# Shaping a minibinder for an ester cyclase

The target is an ester cyclase from a Chloroflexia bacterium, possibly one domain of it.

Target sequence: MSNHTQATDQSVHHMELFRKVVEDGFTRANFTVIDEIVAPHIAEHQAGMGQGPAGVKGAISYLHSVFPDFTLTVEDMTCDGDKVWSRLRARGTHDGPHMGIPPTGRQIDITVFDICRFEDGMMVEHWGVPDRFTILEQLGMLPTPQTAGT

Starting 67-residue minibinder: DDPDDEVAADEAVSPLEYLILGLQVLARVAEVEAQGDDDPETRRAARRARRLGLRYLRAFREAERRQ

The target's site combines helical residues (Tyr62, Arg132, Phe133, Leu136, Glu137) with loops spanning Ala47–Gly48, Pro97–Pro102 and Gly140–Gln146. The binder meets it mainly through an N-terminal loop and two helices.

All structures and outcomes here are computed predictions, not measurements. Each mutant is built on the running best, and residues belong to the binder unless marked as the target's.

## 1. Ala9Pro

Loop residue Ala9 has no lasting target contact. How does Ala9Pro alter the predicted interaction?

It leaves it essentially unaltered. Proline makes no lasting contact either, and Leu21 and Leu52 release target Leu136 without evident cost.

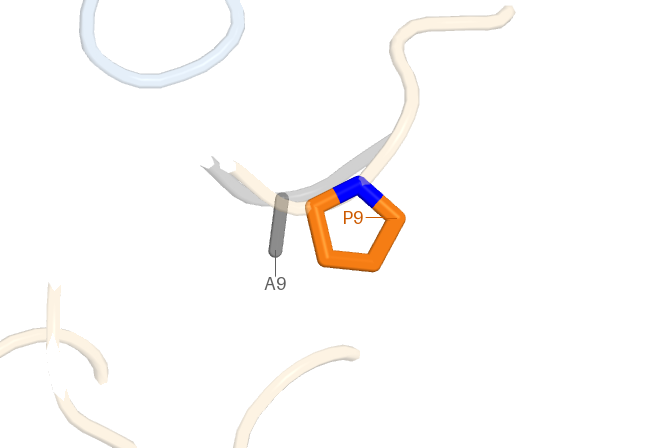
Ala9Pro, with the old side chain gray and the new orange; target residues, blue elsewhere, are too distant to draw. The close-ups each come from a single predicted structure, whose polar contacts are dashed; only those that persist from model to model count as bonds in the text.

## 2. Gln24Asn

Gln24, in helix 1, rests against target Phe133. Is weaker binding predicted for Gln24Asn?

No, comparable binding is predicted. The shorter amide still reaches the target's ring.

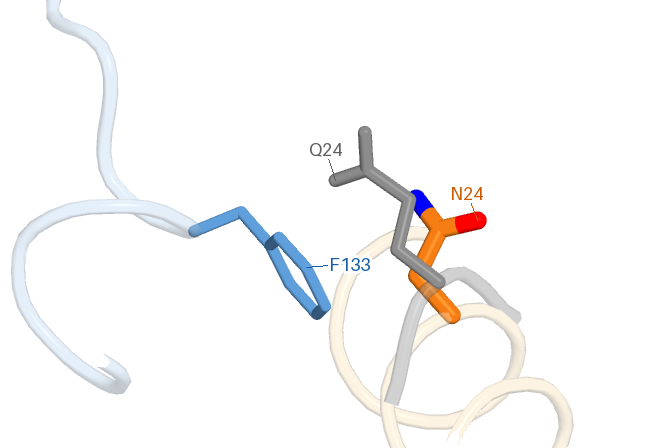
Gln24Asn beside target Phe133.

## 3. Tyr56Phe

Tyr56, in helix 2, hydrogen-bonds to the target's Met99 backbone and touches its Leu136. Is the target predicted to be bound less tightly after Tyr56Phe?

No, about as tightly, by prediction. Phenylalanine loses the hydrogen bond but keeps the packing, suggesting the hydroxyl is dispensable.

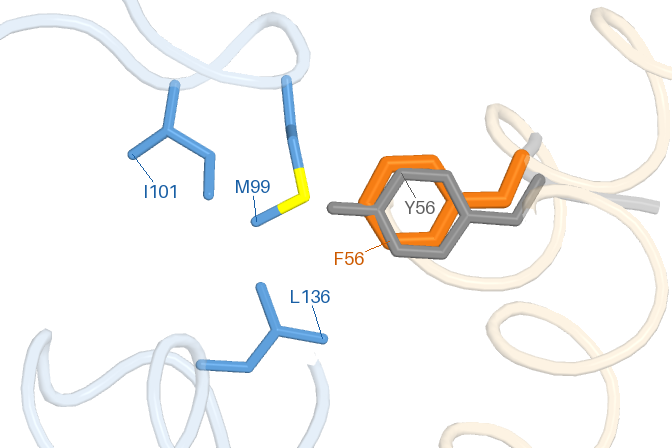
Tyr56Phe with target Met99, Ile101 and Leu136.

## 4. Ala8Gly

Loop residue Ala8 grazes target Gly100. What does Ala8Gly do to the interaction?

Its predicted strength hardly changes, although the binder shifts. Glycine holds no contact, so the methyl group probably contributes little.

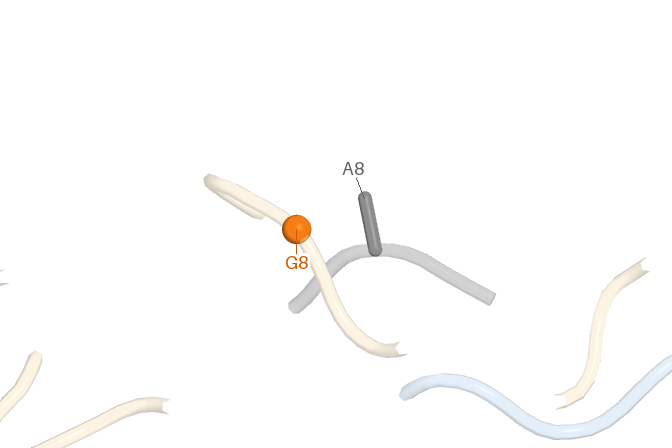
Ala8Gly, with no target residue near enough to draw.

## 5. Ala8Phe + Val29Leu

Ala8 skims target Gly100, and Val29 in helix 1 skims target Pro143. Is this mutant expected to bind less well?

Yes, weaker binding is expected. Both larger side chains press against those same partners, and the binder moves. Added bulk may displace it, though neither edit is tested alone.

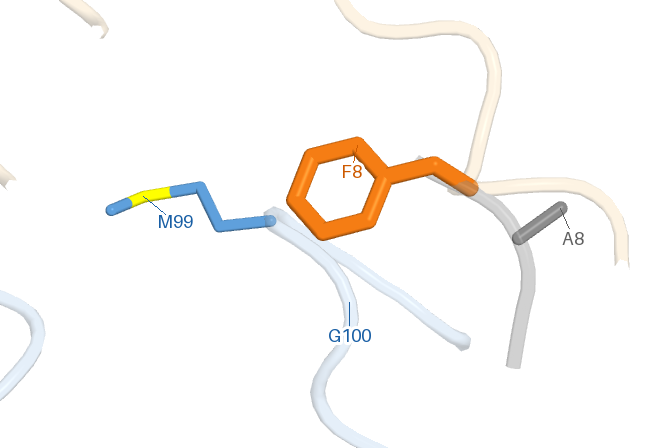
Ala8Phe beside target Met99 and Gly100.

## 6. Glu6Leu

Loop residue Glu6 has no regular target partner. Will Glu6Leu loosen the modelled binding?

No, tighter binding is predicted, and this becomes the running best. Leu6 lies against target Gly100 and Pro102, whose uncharged surface probably suits leucine better than a carboxylate.

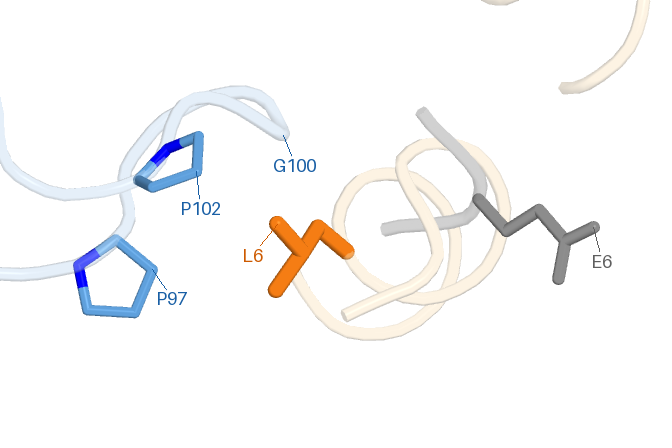
Glu6Leu near target Pro97, Gly100 and Pro102, with the old binder overlaid on the new.

## 7. Ser14Met + Tyr18Ile

Loop residue Ser14 touches target Ala47, while Tyr18 in helix 1 brushes target Met99 and Gly100. How do these edits affect the interaction?

The predicted interaction is diminished. Met14 keeps its partner, but Ile18 has none. Asp10 and Ala12 lose target Tyr62, and Val13 loses target Arg132, suggesting that one or both edits unsettle the binder's loop.

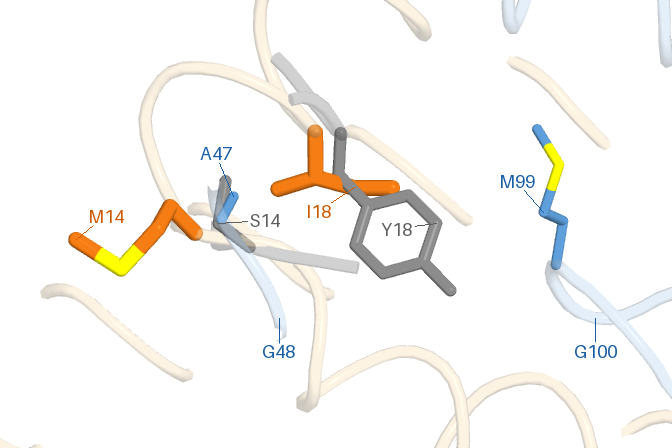
Ser14Met + Tyr18Ile with target Ala47, Gly48, Met99 and Gly100.

## 8. Asp10Met

Loop residue Asp10 hydrogen-bonds to the target's Tyr62 and Met99 backbone. Would poorer binding be expected from Asp10Met?

Yes, poorer binding is expected. Methionine finds no partner, the binder shifts, and Val7, Ala12 and Val13 lose contacts. Aspartate's hydrogen bonds probably hold this loop in place.

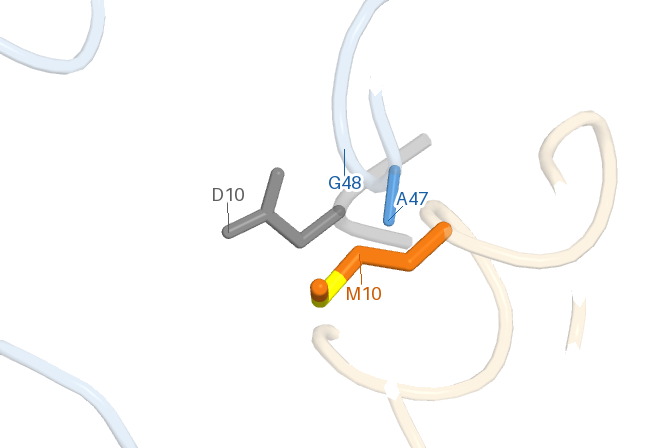
Asp10Met near target Ala47 and Gly48, with the old binder overlaid on the new.

## 9. Val7Glu + Leu52Phe + Tyr56Ile

Loop residue Val7 touches target Gly100. In helix 2, Leu52 meets target Leu136 and Met141, and Tyr56 meets target Met99 and Leu136. Is the target predicted to be held less tightly?

Yes, far less tightly, by prediction. Phe52 contacts target Met99 and Leu136, but Glu7 and Ile56 disengage, the binder moves, and Asp10's hydrogen bonds break. New charge and reshaped hydrophobic packing could both contribute.

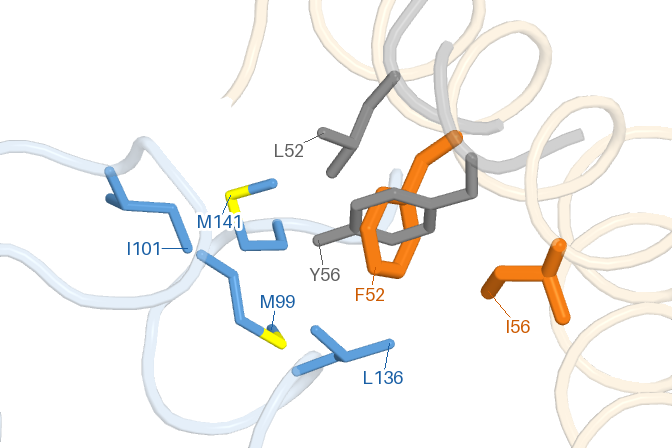
Leu52Phe + Tyr56Ile among target Met99, Ile101, Leu136 and Met141.

## 10. Leu52Arg

Leu52 sits against target Leu136 and Met141. How does Leu52Arg change the interaction?

The modelled interaction weakens. Arginine retains only target Leu136, and Tyr56 stops packing against target Met99. This greasy patch probably accommodates a charge poorly.

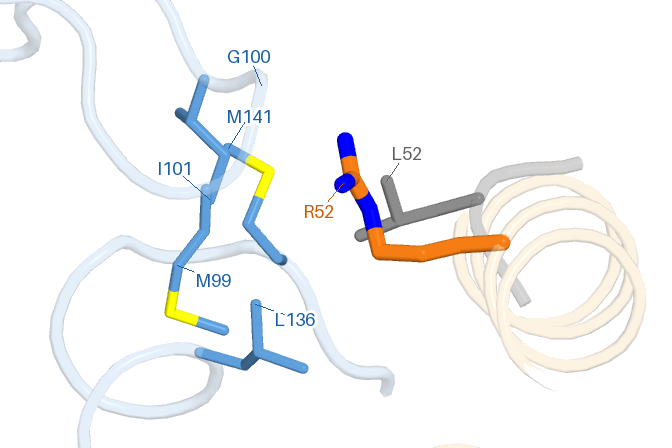
Leu52Arg among target Met99, Ile101, Leu136 and Met141.

## 11. Asp38Leu + Ala45Ile

Asp38, between the helices, has no lasting target contact, while Ala45 in helix 2 touches target Pro143. Is this mutant predicted to bind less well than the running best?

No, better binding is predicted, and both edits carry forward. Ile45 spans target Leu142 and Pro143, while Leu38 stays unengaged. Val7 gains a backbone hydrogen bond to target Gly100 and contact with target Pro102, and Val13 reaches target Met99. Broader hydrophobic packing by isoleucine is plausible, but the edits are not separated.

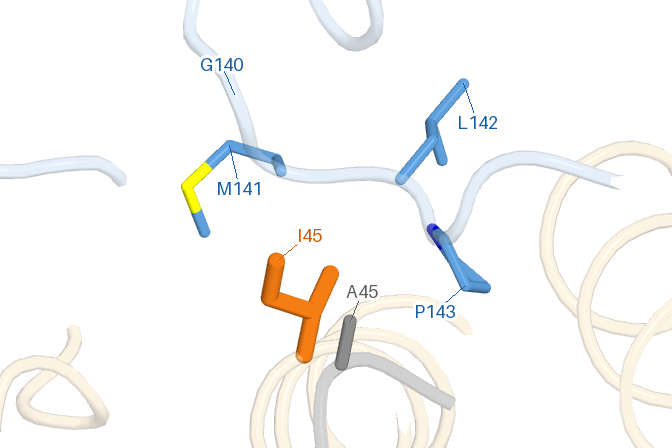
Ala45Ile beside target Gly140, Met141, Leu142 and Pro143.

## 12. Ala9Pro

Ala9 now brushes target Gly100. Will Ala9Pro loosen the predicted binding in this setting?

No, predicted binding is about equally tight. Proline only grazes target Met99 and Gly100. Asp5 gains target Pro102 while Val7 loses target Ile101 and Pro102, perhaps an even trade.

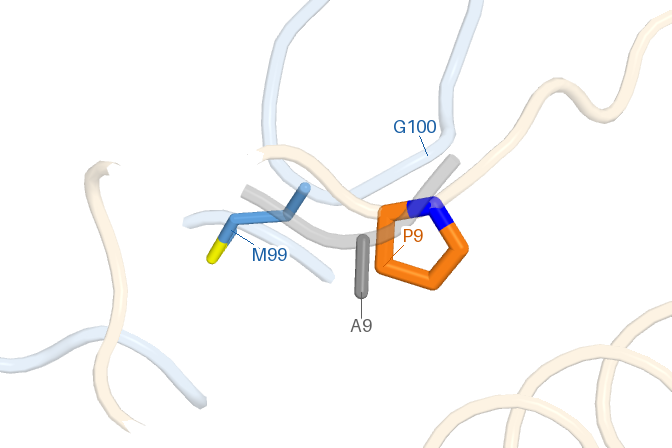
Ala9Pro beside target Met99 and Gly100.

## 13. Asp10Phe + Gln35Asp + Tyr56Met

Asp10 hydrogen-bonds to target Tyr62, while Gln35 (helix 1) and Tyr56 bond to the backbones of target Gln146 and Met99, respectively. What happens to the interaction?

It is predicted to be greatly diminished. Those bonds vanish and the binder repositions. Phe10 lands on target Leu136, while Asp35 and Met56 make only glancing contact. Losing several anchors together probably explains the drop.

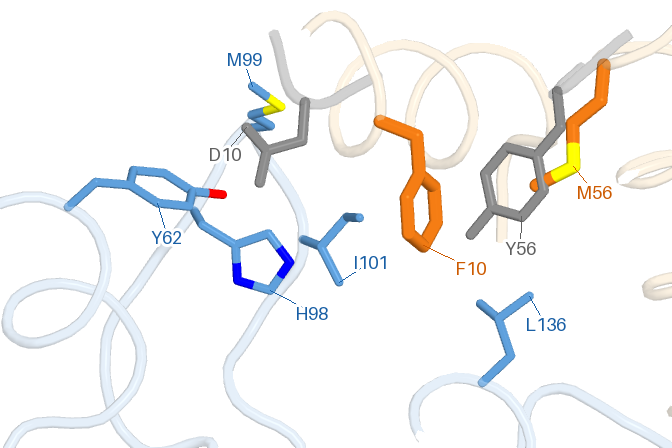
Asp10Phe + Tyr56Met with target Tyr62, Met99 and Leu136.

## 14. Leu6Asp + Glu31Asp + Ala46Thr

Leu6 now skims target Gly100, Pro102 and Met141. Glu31 (helix 1) touches target Pro145, and Ala46 (helix 2) touches target Pro143. Would this mutant be expected to bind less well?

Yes, weaker binding is expected. Thr46 keeps its partner, but neither aspartate engages, and Val7 loses target Gly100 and Ile101. Short, charged side chains may suit these proline-bearing surfaces poorly.

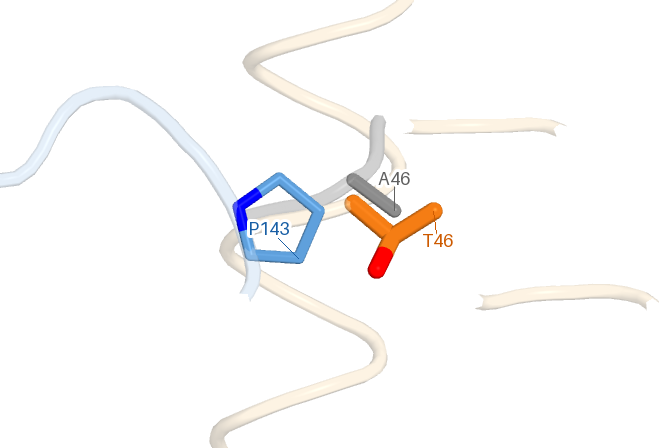
Ala46Thr beside target Pro143.

## 15. Asp10Asn + Ser14Val

Asp10 bonds to target Tyr62, and Ser14 touches target Ala47. Is the target expected to be bound less tightly?

Yes, less tightly, according to the prediction. Val14 keeps its contact, but Asn10 detaches and Val7 loses its backbone bond. The carboxylate itself may matter, although valine could share responsibility.

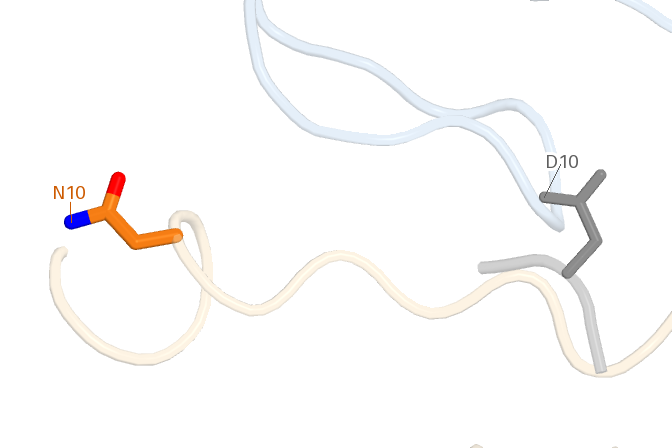
Asp10Asn, with the old binder overlaid on the new and no target residue within drawing range.

## 16. Ala9Pro + Ala12Val + Leu23Arg

Ala9 brushes target Gly100, loop residue Ala12 touches target Tyr62, and Leu23 in helix 1 has no regular partner. How does this combination alter the interaction?

The predicted interaction is enhanced, and all three edits carry forward. Val12 rests on target Tyr62, Pro9 grazes target Met99 and Gly100, and Arg23 stays unengaged. Leu52 gains target Ile101, though Val7 and Leu21 shed some packing. Valine may cover the tyrosine better, but only Ala9Pro has been tested alone, with little effect.

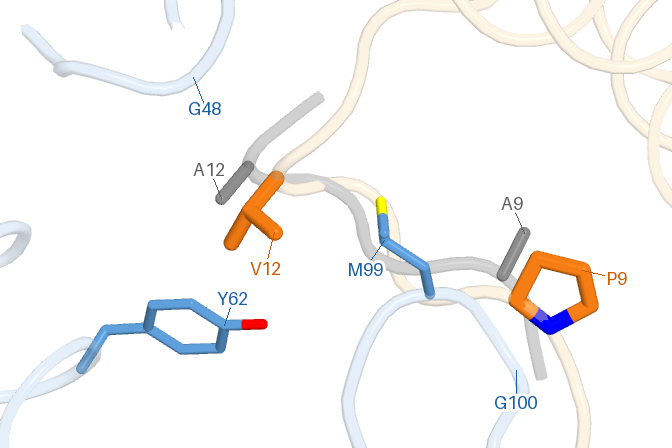
Ala9Pro + Ala12Val with target Gly48, Tyr62, Met99 and Gly100.

## 17. Glu31Lys + Tyr56His

Glu31 lies against target Pro145, while Tyr56 touches target Met99 and bonds to its backbone. Is weaker binding predicted for this mutant?

Yes, far weaker binding is predicted. Lys31 keeps its partner, but His56 scarcely reaches target Met99. The binder shifts, gaining some helix contacts while Val7 and Asp10 lose hydrogen bonds. Histidine may be too small and polar, though the charge reversal could also contribute.

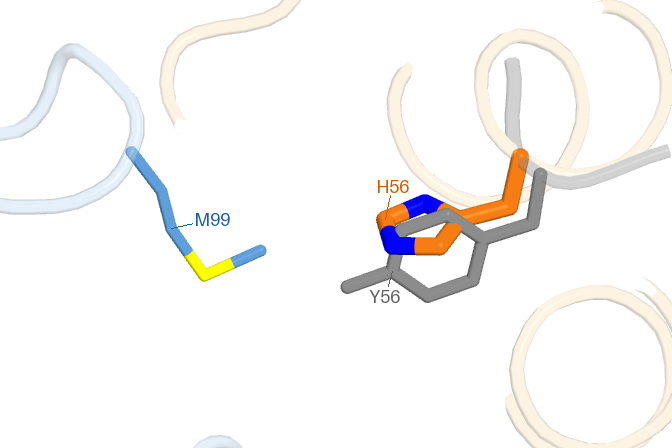
Tyr56His beside target Met99, with the old binder overlaid on the new.

## What this target wants

The best design is mutant 16, predicted to bind far better than the start. It carries Glu6Leu + Ala9Pro + Ala12Val + Leu23Arg + Asp38Leu + Ala45Ile.

Final sequence: DDPDDLVAPDEVVSPLEYLILGRQVLARVAEVEAQGDLDPETRRIARRARRLGLRYLRAFREAERRQ

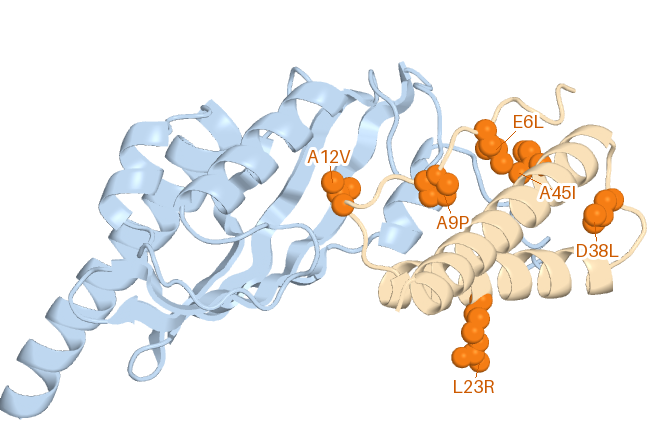
The final complex, with the target pale blue, the binder pale orange and changed side chains as orange spheres.

In the binder's N-terminal loop, the predictions favor hydrophobic Leu6, Val7 against target Gly100, and hydrogen-bonding Asp10 with compact Val12 at target Tyr62.

In helix 2, they favor hydrophobic Ile45 and Leu52 facing target Met141–Pro143, and a tyrosine or phenylalanine ring at position 56. Helix 1 supplies packing through Leu21, Val25 and Val32, a hydrogen bond through Gln35, and salt bridges from Glu17 to target Arg132 and Arg28 to target Glu137, though no mutant isolates these roles.

The predictions argue against methionine at position 10 and arginine at 52. Less certainly, because the edits come in groups, they disfavor other replacements for Asp10, acids at 6 or 7, extra bulk at 8, 14 or 29, and isoleucine, methionine or histidine at 56.